# Minibinder design against a Pseudomonas Xre/MbcA/ParS antitoxin

An arginine on a surface loop marks the binding site on this target, an antitoxin Xre/MbcA/ParS toxin-binding domain-containing protein from Pseudomonas. The site also includes a hydrophobic patch and several acidic residues. A 65-residue minibinder meets it mainly through an N-terminal loop and helices 1 and 3. All structures here are computed, so every effect on binding is a prediction rather than a measurement.

Target sequence: MKKQDIRNTIDRQPSKVFFDALAVWPDSVAATDLINRRLEVSFYHDLALLFGLTSKSLFALLGIPASAQRRWAKSGQLTVGESDYAYRQALAMRDALALFEGDKEGTITWLNQPNRALDQVPPVSLLSTFAGMGILEALIWKIENGVNL

Starting binder: GEPETGPDVEEMIEVRALIREVKAESEARGGMTRAQQREAFLRRAAQVTDRYVAAWLRKMAELRS

A model of the two together, with the target as the first chain:
Amino acid sequence: MKKQDIRNTIDRQPSKVFFDALAVWPDSVAATDLINRRLEVSFYHDLALLFGLTSKSLFALLGIPASAQRRWAKSGQLTVGESDYAYRQALAMRDALALFEGDKEGTITWLNQPNRALDQVPPVSLLSTFAGMGILEALIWKIENGVNL
Amino acid sequence: GEPETGPDVEEMIEVRALIREVKAESEARGGMTRAQQREAFLRRAAQVTDRYVAAWLRKMAELRS
């Protein structure tokens, strides 16, 4: 087996560390500990892999400033505040992906389109604030459980 | 024209059911090529009456091009 084949196989899957982080309950002490220890920039690279995106495309999708990207390229690590956002963004995006049964292209399209349930705001714009992520998670929950709850 | 807004809550329930049908079709056939997935979405788009659901399914098919 050639180096290229091995590298391509590995690069197509998010890491176990990434999935273990997503498995932590978001309202737990463990989640707080994870955030306070600061996520590596590889967390965003793994999130991009989950959606079949390059990291550049993911950063564009999420509106991540070029200055933050340059700092992460040098340091390898997010700040605590950045880790808090990245963790919650990843949870919301994973939940959106589950809505579409793992269909990455459909999920990204839905995130980018204005939505009547959100007063014509695209869901992706809600990923920039904790309040917005709460609204997005509530919408996903309503869709999963139907409108008559 | 084609609606530019995504499905709302009730429309998403229908969209999700139709996605599950396409996935079940794929599993029953041992997998589908992207062209076969495109056709599966287009067939369903032709059957639905809600214009936002139909537009969404056509977009899903377009993404398989």

Each design is built on the running best, initially the starting binder, and its swaps carry forward only where stated. Swaps are always in the binder, and residues numbered above 65 always belong to the target.

## Helix 1 and the target's Arg116 loop

The predicted effect of E10V/E11S is much weaker binding. On binder helix 1, Glu11 forms a salt bridge with the target's Arg116, which the short, neutral serine hardly reaches. Val10 gains a contact with Asn148, apparently too little to compensate.

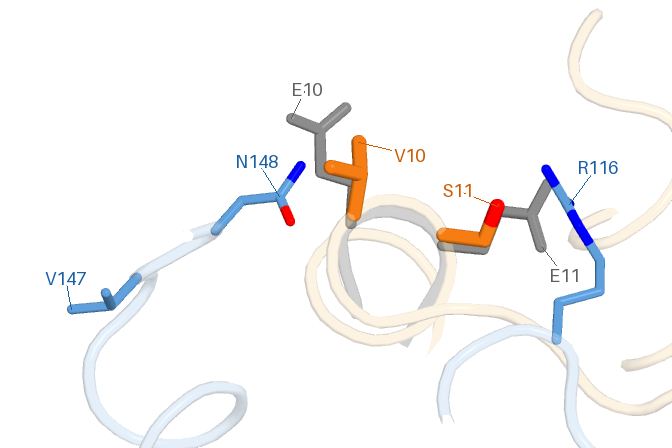
E10V/E11S near target Arg116, Val147 and Asn148, with old side chains gray, new ones orange and target residues blue. In every panel, a dashed line is a polar contact in that particular model; the description keeps to bonds found in a majority of the models.

In the model, E4Q/E11L makes the binder far less sticky toward the target. Loop position 4 only grazes the target with either side chain. Leu11 cannot pair with the charge of Arg116, so the lost salt bridge is again the likelier cause.

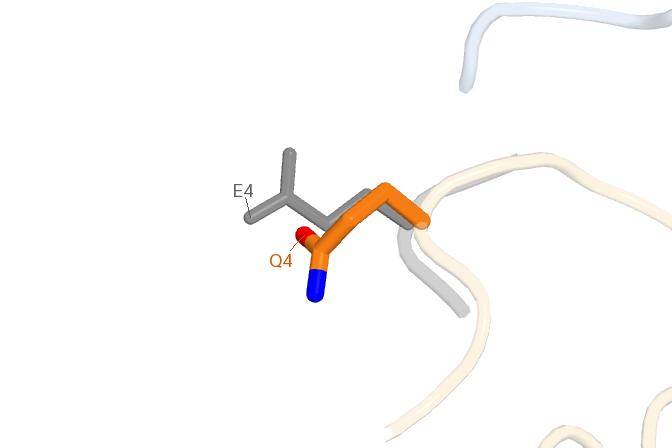
E4Q, with no target residue close enough to be drawn.

## The faces of helices 1 and 3

Versus the running best, I19E/Y52Q is predicted to bind far worse. The binder's Ile19 rests against Phe100 and Glu101, and its Tyr52 against Arg116. After the swaps it sits differently, with Glu19 skimming the target's Trp25 and Arg94 and Gln52 making no lasting contact. An acid probably fits poorly beside an aromatic ring and another acid, though either swap could be responsible.

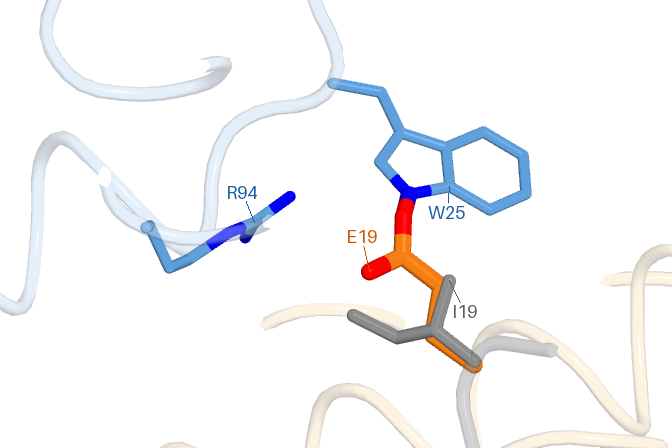
I19E near target Trp25 and Arg94, with the old binder laid onto the new pose.

Modelled binding after V9R/L63M is far worse than that of the running best. Arg9 keeps valine's contacts with Lys142 and Ile143, but puts a positive charge beside that lysine. On helix 3, Met63 reaches beyond Glu105 to Gly106 and Thr109, while binder Trp56 and Met60 leave Gly106 and Arg64 loses its salt bridge to Glu105. Repulsion and crowding are both plausible causes.

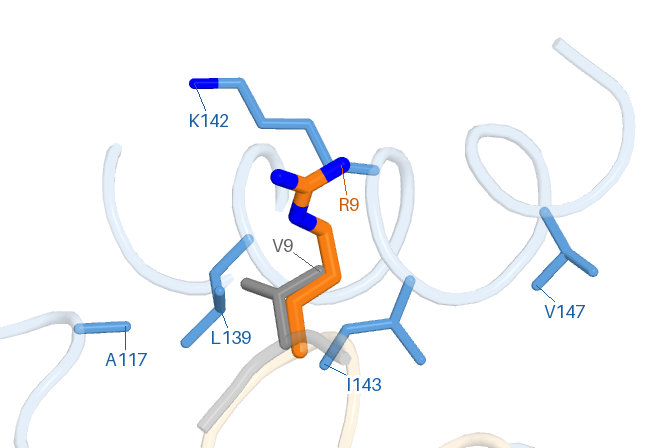
V9R among target Ala117, Leu139, Lys142, Ile143 and Val147.

## The N-terminal loop and the binder's helices

For T5S/V15F, predicted binding goes up sharply. Ser5 trades threonine's contact with Pro114 for a hydrogen bond to Gln120, and neighbouring Gly6 adds a backbone hydrogen bond to Arg116. On helix 1, Phe15 lies against the target's Phe100, which valine scarcely reached. Closer backbone pairing and aromatic packing may both contribute. This design becomes the running best.

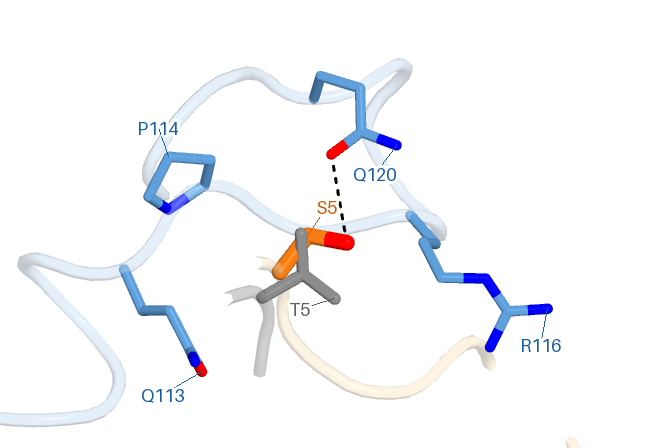
T5S near target Gln113, Pro114, Arg116 and Gln120.

The computed call for D8E/L63Q is a large loss. Glu8 keeps the salt bridge to Arg116, and Gln63 adds hydrogen bonds to Thr109 and the backbone of Glu105 and Gly106. However, binder Gly6 and Pro7 lose backbone hydrogen bonds to Arg116 and Asn115. The longer acid may displace the loop, and the new polar contacts may not repay the cost of shedding water.

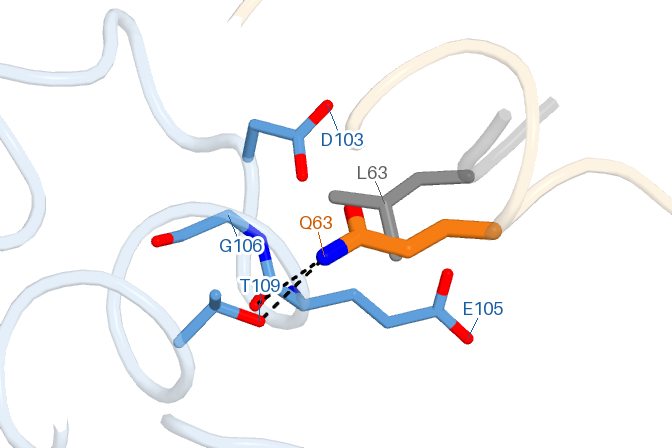
L63Q near target Asp103, Glu105, Gly106 and Thr109.

The expected effect of E4P/K59Y is stronger binding. Where Glu4 only brushed the target, Pro4 and its neighbour Pro3 now make backbone hydrogen bonds to Gln113, perhaps because proline stiffens the loop. On helix 3, Tyr59 keeps lysine's packing against Thr109 and adds a hydrogen bond to it, although Trp56 lets go of Gln113. Both swaps join T5S/V15F in the running best.

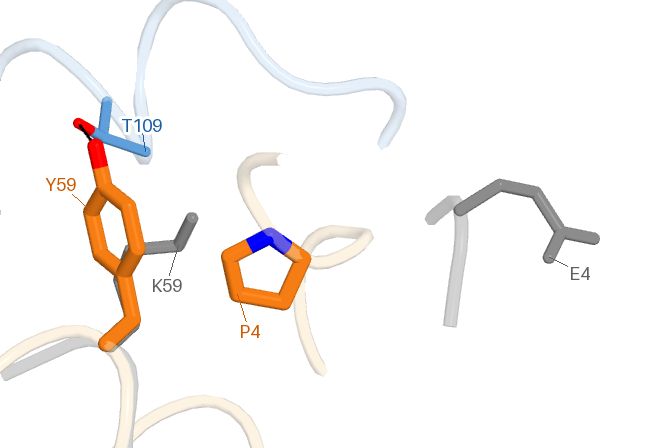
K59Y and E4P, with target Thr109.

## The hydrophobic patch and Arg116

In the model, E11F/W56Q leaves the binder much less sticky. Its Trp56 nestles against Phe100, Thr109 and Trp110, a surface the smaller, polar glutamine cannot cover. Phe11 lies along Asn115, Arg116 and Ala117 but offers no salt bridge. The binder shifts, and its prolines lose their bonds to Gln113.

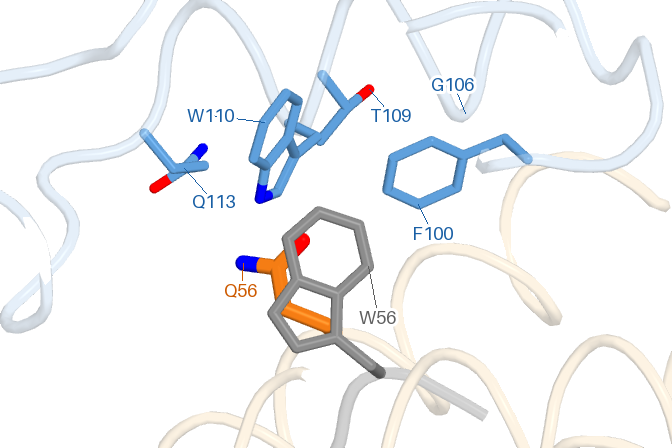
W56Q near target Phe100, Gly106, Thr109, Trp110 and Gln113.

Versus the running best, S5W/Y52N is predicted to bind worse. Ser5 touches the target only lightly in the running best, whereas Trp5 spreads over Pro114, Arg116 and Gln120. Yet Asn52 gives up tyrosine's contact with Arg116, and binder Pro4 and Gly6 lose backbone hydrogen bonds. The added bulk seems not to make up for these losses.

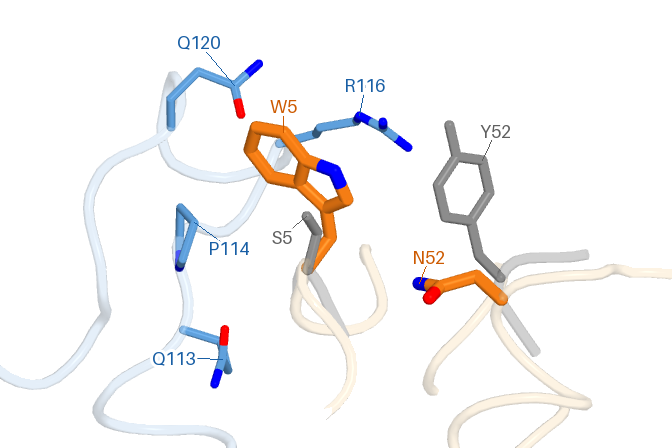
S5W/Y52N near target Gln113, Pro114, Arg116 and Gln120.

## The target's acidic edge

Computed binding after R16F/R20K falls far below that of the running best. Both helix 1 arginines form salt bridges with Glu101, and Arg16 also hydrogen-bonds to the backbone of Leu99. Lysine keeps a charge, but phenylalanine can make neither interaction. The variant cannot be placed reliably on the target, so its contacts are unknown.

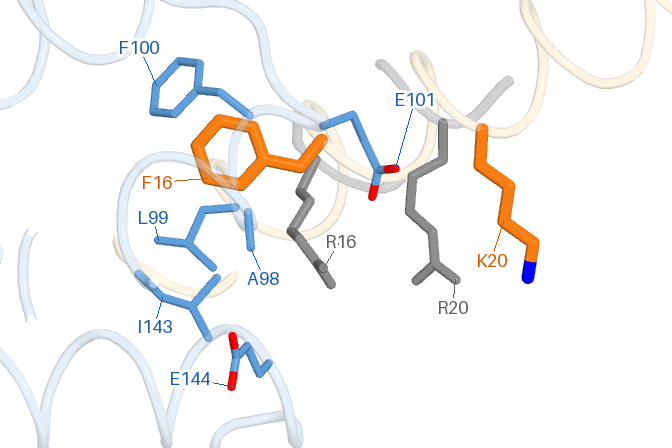
R16F/R20K laid onto the earlier pose, near target Leu99, Phe100, Glu101 and Ile143.

With Y59I/R64E, predicted binding goes down steeply. Ile59 loses both the packing and the hydrogen bond that tyrosine made with Thr109. Glu64 gives up arginine's salt bridge to Asp103 and, despite a backbone hydrogen bond to Glu105, probably repels that acid.

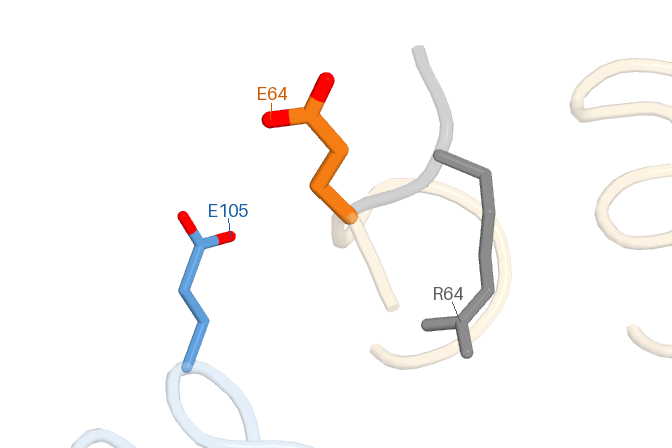
R64E beside target Glu105, with the old binder laid onto the new pose.

## The target's C-terminal end

The modelled call for P7E/V9F is a large loss. Both binder positions touch the target only lightly before and after, Glu7 near Arg116 and Phe9 near Ile143 and Val147, so their own contacts explain little. The binder's Pro3 and Pro4 lose their hold on Gln113, which suggests a disturbed loop.

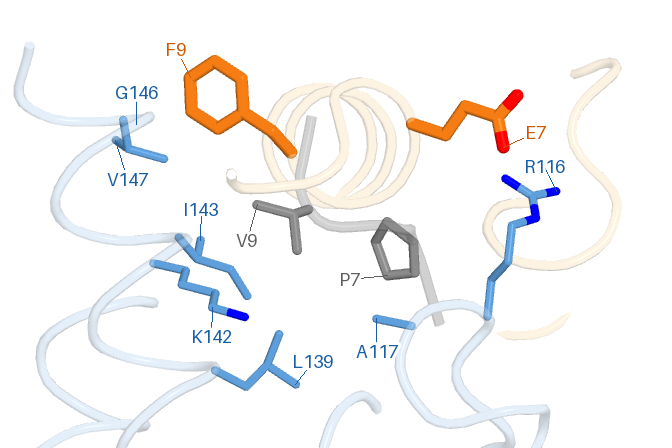
V9F and P7E near target Arg116, Ala117, Lys142, Ile143 and Val147.

The predicted effect of I13R/F15L is that binding stays about the same. Arg13 keeps isoleucine's packing against Ile143 and Gly146 and adds hydrogen bonds to Asn148 and the backbone of Lys142 and Ile143. Leu15 largely withdraws from Phe100. A gain may be cancelling a loss, or neither may matter much. The running best is unchanged.

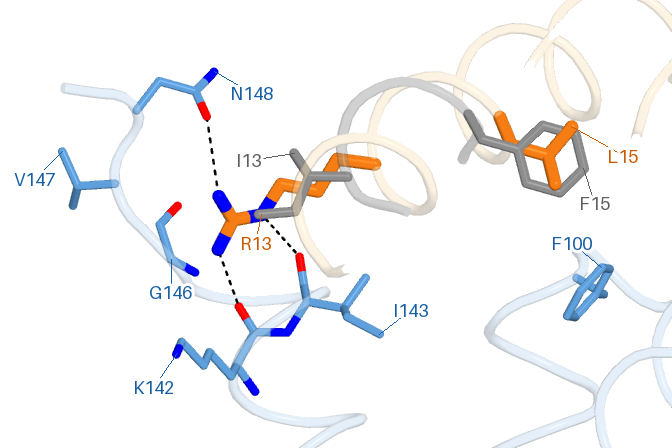
I13R/F15L near target Phe100, Lys142, Ile143, Gly146 and Asn148.

## From Leu99 and Glu101 to the Arg116 loop

In the model, E11W/R16L renders the binder far less sticky. Two hydrophobic side chains replace the helix 1 charges that paired with Arg116 and Glu101. No dependable binding position emerges, plausibly because both anchors are gone.

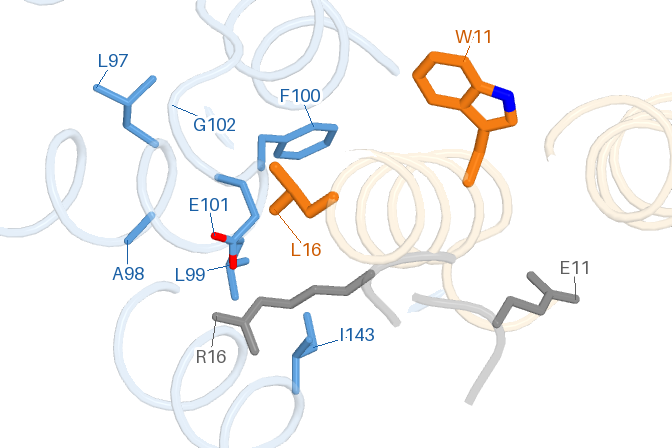
R16L and E11W laid onto the earlier pose, near target Leu99, Phe100, Glu101 and Ile143.

Versus the running best, P3F/M12F is expected to bind worse. Phe3 still touches Gln113 but lacks proline's backbone bond to it. Phe12 meets the same residues as methionine (Leu99, Phe100, Trp110 and Ile143), yet binder Trp56 comes away from Phe100. A rigid ring may share this patch less easily than a flexible chain.

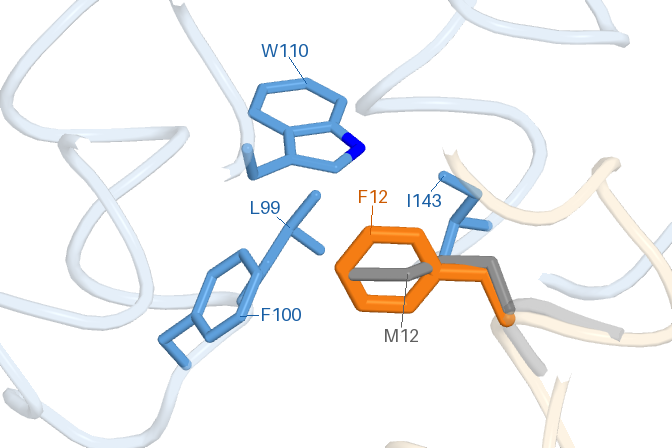
M12F among target Leu99, Phe100, Trp110 and Ile143.

Predicted binding after G6V/R16L is far worse than that of the running best. The binder's Gly6 pairs with the backbone of Pro114 and Arg116, a close approach that branched valine could obstruct. Leu16 cannot reproduce arginine's bonds to Leu99 and Glu101. With no trustworthy placement of the variant, these explanations remain tentative.

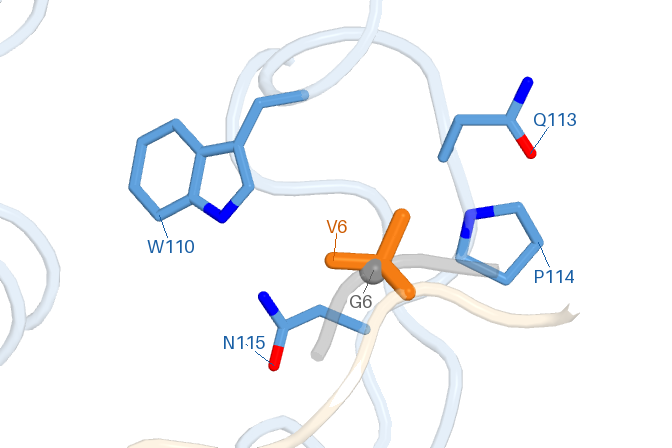
G6V near target Trp110, Gln113, Pro114 and Asn115.

For E11F/R20A, computed binding drops sharply. The swaps remove the charges behind the binder's salt bridges from Glu11 to Arg116 and from Arg20 to Glu101. Its position on the target becomes uncertain even with Arg16 present, so that arginine appears unable to cover the loss.

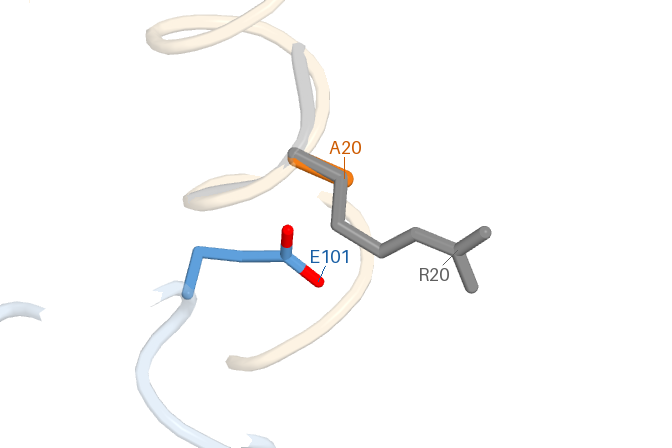
R20A laid onto the earlier pose, beside target Glu101.

The predicted call for E11D/K23N is a large loss. Asp11 preserves the salt bridge to Arg116, while Asn23 loses lysine's bridge to Glu101 and binder Met60 leaves Phe100. The missing positive charge is the more visible explanation, though the shorter acid may also cost something.

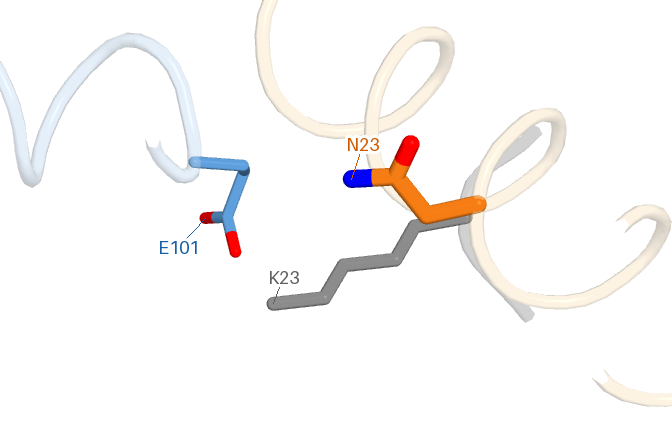
K23N beside target Glu101.

## The whole interface

The best design overall carries E4P/T5S/V15F/K59Y. It is predicted to bind far better than the starting binder, with a confidently modelled interface.

Final binder: GEPPSGPDVEEMIEFRALIREVKAESEARGGMTRAQQREAFLRRAAQVTDRYVAAWLRYMAELRS

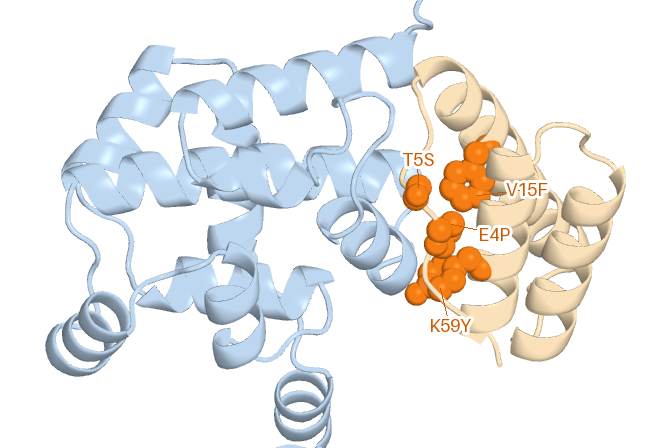
The final complex, with the target pale blue, the binder pale orange and the side chains changed by E4P/T5S/V15F/K59Y as orange spheres.

The predictions favor a hydrophobic centre flanked by matched charges. Because swaps came in pairs, the role of each position is inferred. At the centre, binder Met12, Phe15, Ile19, Trp56 and Met60 surround the target's Phe100. On one side, Arg16, Arg20 and Lys23 supply long, positive side chains for Glu101, as Arg64 does for Asp103. On the other, the acids Asp8 and Glu11 and the ring of Tyr52 hold Arg116.

Around the edge, the models favor a binder loop that bonds through its backbone, with Pro3 and Pro4 at Gln113, a small residue at 5 and glycine at 6, along with Tyr59 against Thr109. Position 13 accepts isoleucine or, at least alongside F15L, arginine.

The predictions argue against removing or reversing the paired charges, making binder positions 19, 52, 56 or 63 more polar, and adding bulk at 5, 6, 9 or 12. Extra contacts tend not to improve predicted binding when they come at the expense of the loop's backbone hydrogen bonds.